The target is the chemoreceptor glutamine deamidase CheD from Oxalobacteraceae.

Target sequence: MSIIIEHGLAPHHVGMGQLSVGTHGEQLQALLGSCIGIGFIWKNGPCCGLAHCLLPEAPGAGHALGARYVSQAVPSLLRLMGVRQADYADIDVVLAGGASMFGPAHVHGRLQVGRQNAEAAQKYLAQCGLHVSFCALGGRHGRQLLIDCARHSYAVTEVVAPPEWIPRKEGAYGYA

Starting minibinder: MKLKVDKNLTPDQKAVLKAFEKFAKRYEREIASPSVSPEVKRILRILLRDDAAVVKEYLKSNR

Co-folded model of the target and the binder:
Amino acid sequence: MSIIIEHGLAPHHVGMGQLSVGTHGEQLQALLGSCIGIGFIWKNGPCCGLAHCLLPEAPGAGHALGARYVSQAVPSLLRLMGVRQADYADIDVVLAGGASMFGPAHVHGRLQVGRQNAEAAQKYLAQCGLHVSFCALGGRHGRQLLIDCARHSYAVTEVVAPPEWIPRKEGAYGYA
Amino acid sequence: MKLKVDKNLTPDQKAVLKAFEKFAKRYEREIASPSVSPEVKRILRILLRDDAAVVKEYLKSNR
């Protein structure tokens, strides 16, 4: 049975290039095409986080907080949530997005941003030693990622397409 | 949707732009369709806007 995202209390929408930290009673949500969503669920912790990244690598050695770049967003999530290395075992990471929205005809050249974002996320999370609990990466369709901070749960669903091009369902639902 | 881009794109960059424009036309067709719910239309508009921004940024990469 597929999970339809619902909207009892309005989730906080995390827009492209943004990052938010949520506490009890809050839900964080992102709509993801070629961008990647990086969700941190801190089991038994005070908060969760969601970053919505546009591009894989920040230029130069900039260290400003932010989520525009995957390389920037991972350390930014850790810092803004107050996660210390001793807490890493309690962090579950959920990844979603990185789709090839333009289809297979866009196979030439370096403009596979969706794939590049997904690869960067895996790289930087592995470098930090963080556990990735769930991935819904790639494909050709947009996705919604919802994080429920009170329940330590997440939902990833594909955007439903019109009948003539309805994709295979690849949504998932889980608790951290 | 047609993106406003700098002149002097390479052939590969022009191909990417054309692929994006075809994708955008498909989304615009669905957004105009009476069989698509208002909620899905809103989501498609956000996805289209966001990927347009991604393409613009990527086409601005080092010349």

All structures and outcomes here are computed predictions, with no binding measurements behind them.

Design 1 applies A19G+F20L+E57D to the starting minibinder, the first template. Binder A19 grazes target F102, F20 rests against it, and E57 packs and forms a salt bridge with target R68. The combination is predicted to be neutral and is not kept. G19 loses its contact, but L20 still meets F102 and D57 keeps the salt bridge. Retaining a hydrophobic side chain and a negative charge may be enough at those positions.

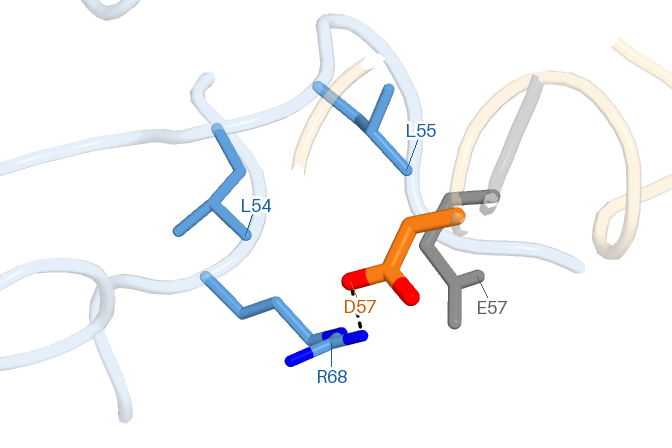
E57D near target L54, L55 and R68, with the old side chain gray, the new one orange and target residues blue. Each close-up shows one of several predicted models, with close polar atoms joined by dashes; the text counts only contacts that most of the models share.

Design 2 is F23H+E30R+Y58F. In the template, F23 contacts target M101 and F102, E30 contacts P162 and W165, and Y58 contacts L111 and V113. Predicted binding is about unchanged, so the template stays. In a shifted pose, H23 keeps its partners and hydrogen-bonds to the M101 backbone, while R30 moves to target V160 and F58 to target R110. Gains and losses may cancel.

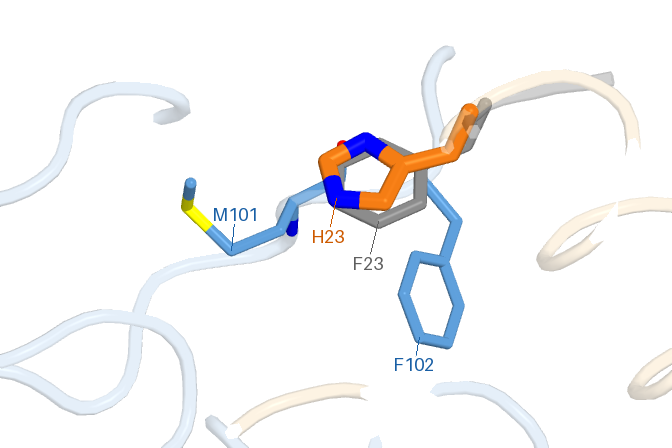
F23H beside target M101 and F102.

Design 3, S61Q, changes a serine in the binder's second helix that has no lasting target contact. It is a poorer predicted binder. Q61 only brushes target L55, which does not explain the decline.

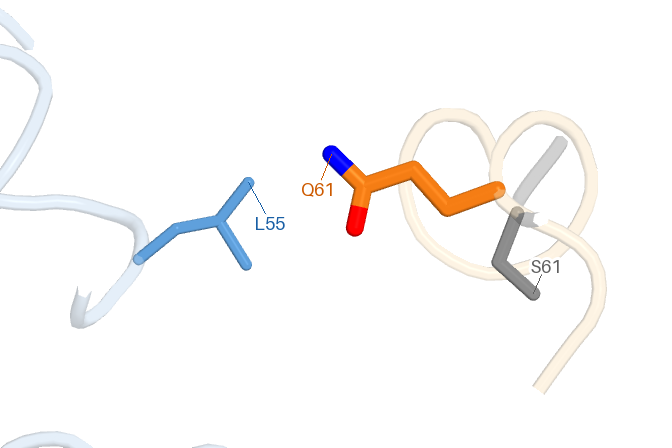
S61Q beside target L55.

Design 4 makes A52G, at another binder position without steady contact. The mutation is expected to hurt. G52 also stays clear of the target, while binder L47 loses touch with target G142. Glycine favors helices much less than alanine does, so the second helix may be less well held.

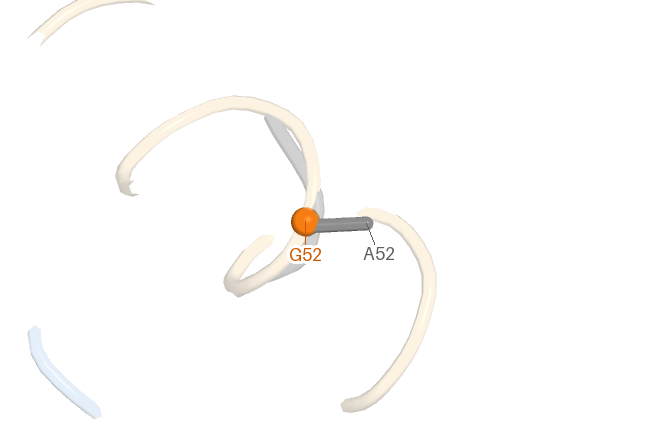
A52G, with no target residue close enough to draw.

Design 5 combines V16Q+F20M+L47E. Binder V16 touches target L111, F20 touches F102, and L47 sits among target L31, L32, G142 and V159. The set is predicted to be strongly deleterious. No reliable bound arrangement emerges. Putting a charge into the hydrophobic site around L47 is a plausible cause, although the mutations cannot be separated.

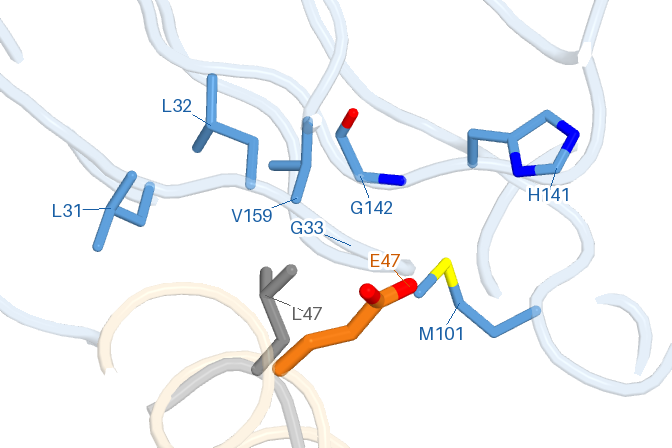
L47E laid onto the template's pose, among target L31, L32, G142 and V159.

Design 6 carries R26A+L47E+Y58Q. Binder R26 has no stable partner on the target, L47 fills the site just described, and Y58 lies against target L111 and V113. This is a far poorer predicted binder, with no dependable placement. The recurrence of L47E strengthens the suspicion about buried charge without isolating it.

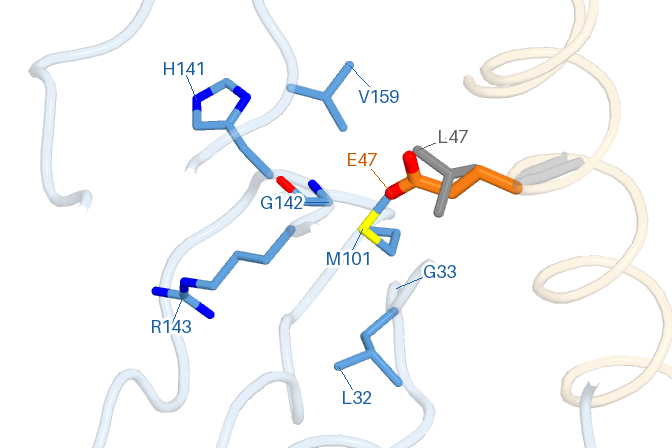
L47E overlaid on the template's pose, near target L32, G33, M101, G142 and V159.

Design 7 is Y27I, replacing a first-helix tyrosine that only skims target M101 and W165. It is expected to hurt badly, and the binder's position becomes uncertain. Such light contacts do not account for the loss. The ring may instead support the packing between the binder's helices.

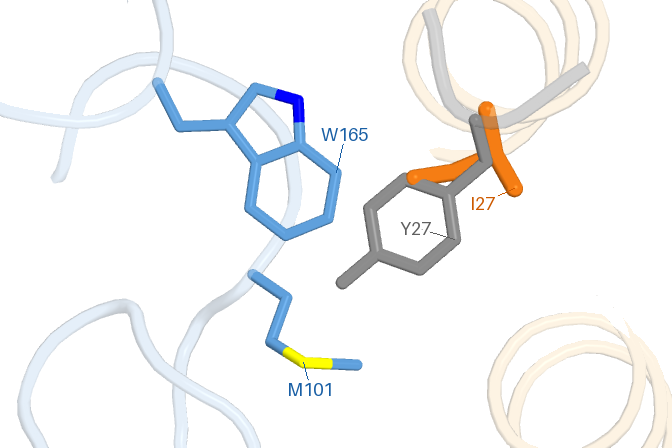
Y27I near target M101 and W165.

Design 8, I46A, shortens a binder side chain that leans on L31 in a target strand. The mutation is predicted to be highly deleterious, leaving no trustworthy pose. Alanine suits a helix, so lost hydrophobic coverage of L31 seems the likelier explanation.

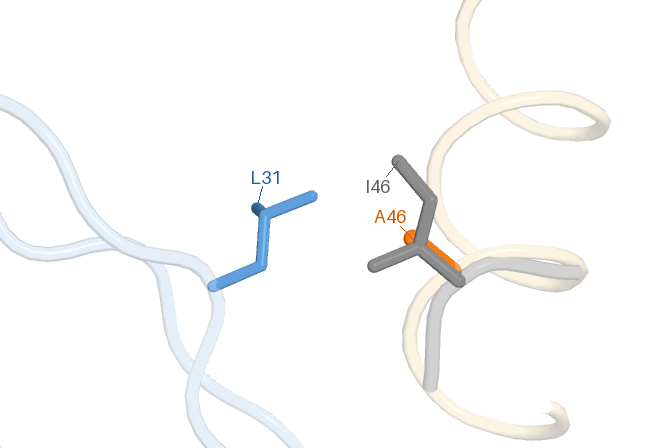
I46A beside target L31.

Design 9 introduces E39S+D51I+V54F. Binder E39 makes no consistent contact, D51 hydrogen-bonds to the backbone and side chain of target S34 and touches M101, and V54 meets target L54 and V113. It is a much poorer predicted binder and cannot be placed reliably. An isoleucine side chain cannot supply those hydrogen bonds, and phenylalanine may crowd its site; either could contribute.

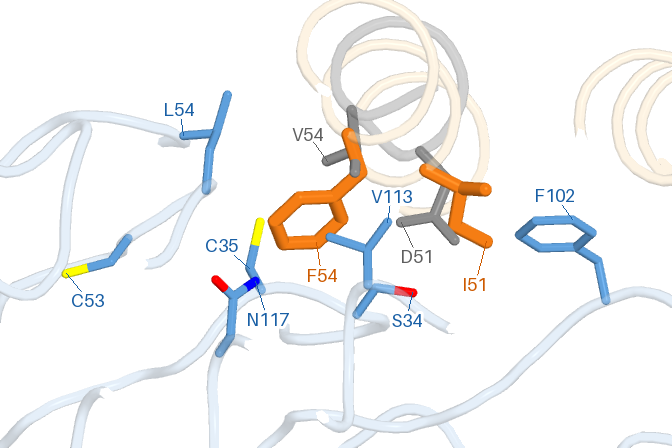
V54F and D51I near target S34, C35, L54, F102 and V113.

Design 10 is D50F, at a binder aspartate lying against target M16. It is expected to hurt severely, and no convincing complex forms in the model. Although a neighboring methionine might seem to welcome a ring, phenylalanine may be too bulky here, or the aspartate's polarity may matter.

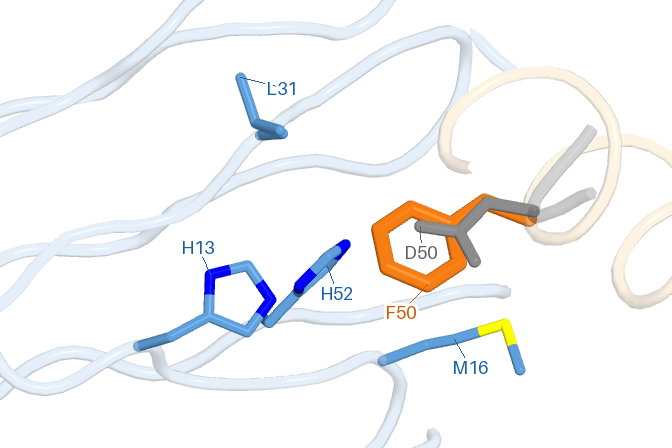
D50F among target H13, M16, L31 and H52.

Design 11 makes F20V+D50F+Y58W, where the template residues contact target F102, M16, and L111 with V113, respectively. The set is predicted to be deleterious, though less so than D50F alone. The binder shifts, with F50 against target M16 and H52, W58 adding target L55, and V20 making only glancing contacts. Binder F23 and D51 both lose target M101. The accompanying mutations may let the complex accommodate F50 at the expense of its original fit.

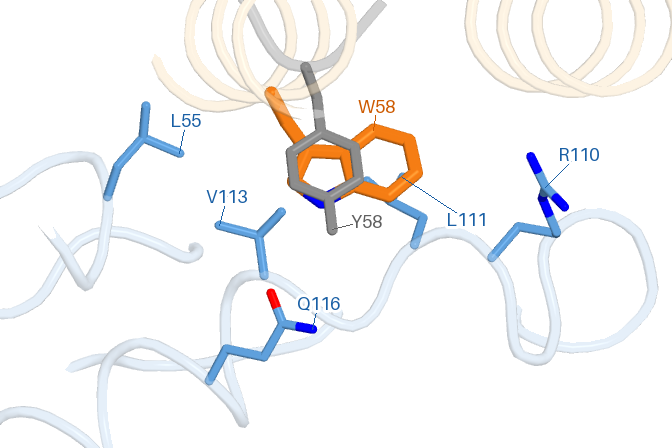
Y58W near target L55, R110, L111 and V113.

Design 12, E30I, replaces a first-helix glutamate that lies against target P162 and W165. It is a far better predicted binder and becomes the template. I30 packs against P162 without holding W165. A nonpolar side chain probably suits the proline ring and avoids placing negative charge near target E164. The arginine in design 2 also removed that charge, with no net gain alongside other mutations, so hydrophobic character may be important.

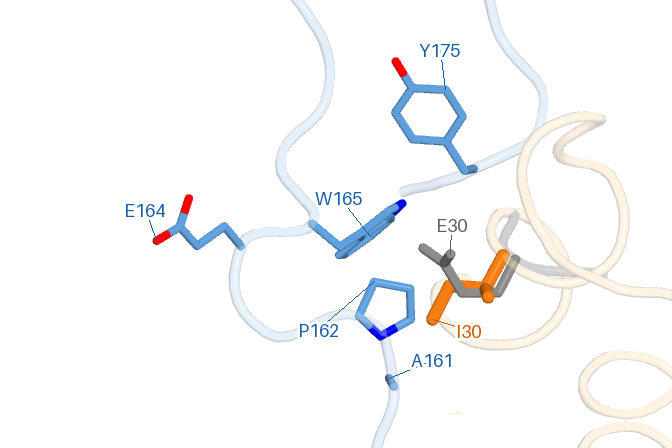
E30I beside target A161, P162, E164 and W165.

Design 13 adds I43V to the template carrying I30. Binder I43 contacts target L31 and V159. The mutation is predicted to be neutral and is not adopted. Valine reaches the same partners, suggesting that the extra carbon of isoleucine is dispensable.

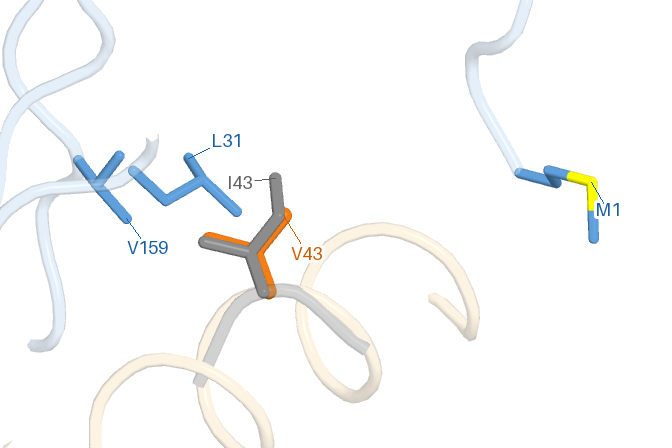
I43V near target M1, L31 and V159.

Design 14 is D51E+Y58A+S61Q. In this template, D51 hydrogen-bonds to target S34 and packs with S34, M101 and F102; Y58 touches target L111, and S61 has no steady partner. The combination is expected to help and becomes the template. E51 preserves the hydrogen bonds and the packing with S34 and M101, but not F102. A58 grazes target L111 and V113, and Q61 grazes target L55 and Y69. The longer acid may reach S34 more comfortably, but no mutation can be credited individually, and S61Q alone was unfavorable on the earlier template.

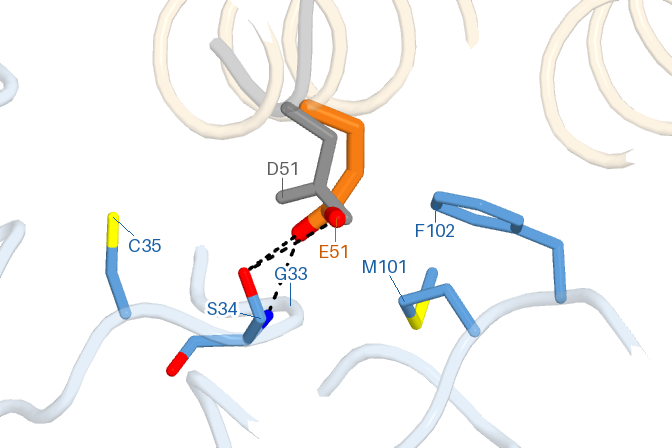
D51E among target G33, S34, C35, M101 and F102.

Design 15 applies V16I+L47Y+D50L to the new template. Binder V16 now contacts target F102, V107, H108 and L111; L47 contacts L31, L32 and V159; and D50 contacts target M16. The result is a poorer predicted binder. Y47 packs more widely and hydrogen-bonds to the backbone of target L32 and R143, while L50 adds target L31 and H52. However, I16 keeps only L111, binder I43 loses its packing, and a salt bridge from binder R29 to target E164 disappears. The larger residues may gain local contacts by displacing their neighbors.

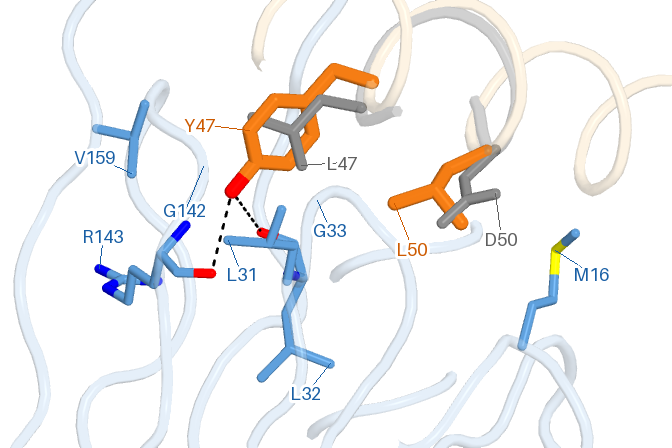
L47Y and D50L near target M16, L31, L32, R143 and V159.

Design 16 brings in V16W+F20Y+V54W. Binder V16 occupies the patch between target F102 and L111, F20 touches F102, and V54 touches target L54 and V113. These mutations are expected to hurt. W54 extends to target S34, C35 and F102 and hydrogen-bonds to the L54 backbone. Y20 keeps F102, but W16 loses target V107 and H108, and the binder's R29 salt bridge is again absent. Extra bulk seems to disturb the wider fit.

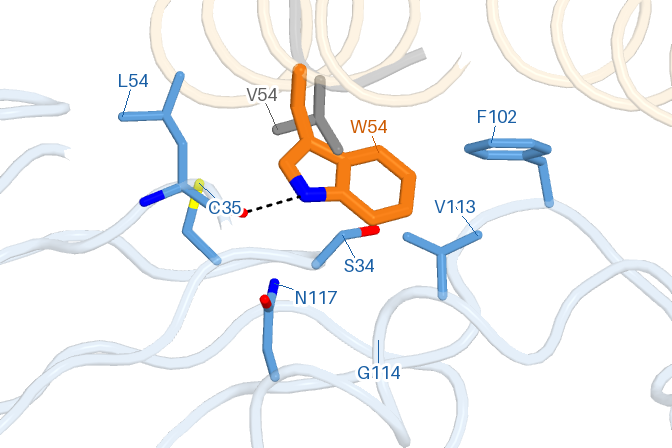
V54W among target S34, C35, L54, F102 and V113.

Design 17 is L47V+D50K+E51A. Binder L47 rests on target L31, L32 and V159, D50 lies on M16, and E51 hydrogen-bonds to S34. The set is predicted to be strongly deleterious, with no well-defined pose. Losing the acid facing S34, as in design 9, is a likely contributor, though the shorter residue at 47 and the charge reversal at 50 may also matter.

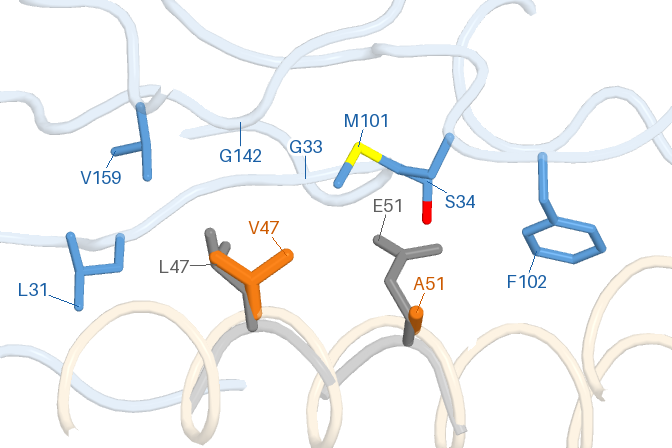
L47V and E51A laid onto the template's pose, near target L31, S34, M101 and V159.

Design 18 makes A19F, at a binder alanine that now packs against target F102. Predicted binding is essentially the same, and the template stays. F19 also reaches target G103, P104 and V107, while binder E51 trades packing on S34 for F102. There appears to be room for a ring, but little to gain from it.

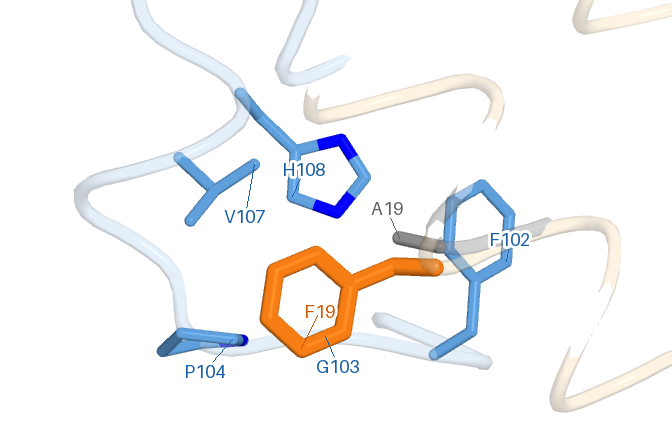
A19F beside target F102, G103, P104, V107 and H108.

The best design overall is design 14, which carries E30I+D51E+Y58A+S61Q. It is a far better predicted binder than the start, and its interface is modelled with confidence.

Final sequence: MKLKVDKNLTPDQKAVLKAFEKFAKRYERIIASPSVSPEVKRILRILLRDEAAVVKEALKQNR

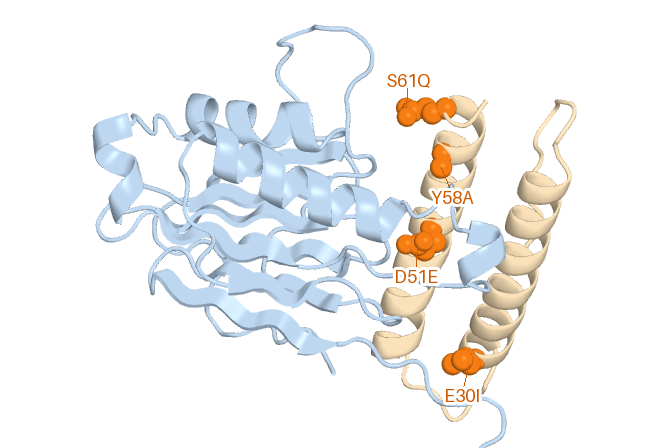
The final complex, with the target pale blue, the binder pale orange and the side chains changed from the start as orange spheres.

The predictions favor a binder with moderately sized hydrophobic residues along its second helix: I43, I46 and L47 over the target patch formed by L31, L32 and V159, and V54 against target L54 and V113. Valine suffices at binder position 43, whereas alanine at 46 does not. Amid this packing, they favor aspartate or glutamate at binder position 51 to hydrogen-bond with target S34, aspartate at 50 beside target M16, and an acid at 57 to pair with target R68. Binder position 58 need not be aromatic, at least alongside E51 and Q61.

On the first helix, the favored arrangement has V16, A19, F20 and F23 around target F102, tyrosine retained at 27, and isoleucine at 30 against target P162, the clearest single predicted gain. Glycine at binder position 52 and phenylalanine at 50 are best avoided. On the less direct evidence of combined mutations, so are a charge at 47, loss of the acid at 51 and large aromatics at 47 or 54, even when they add contacts.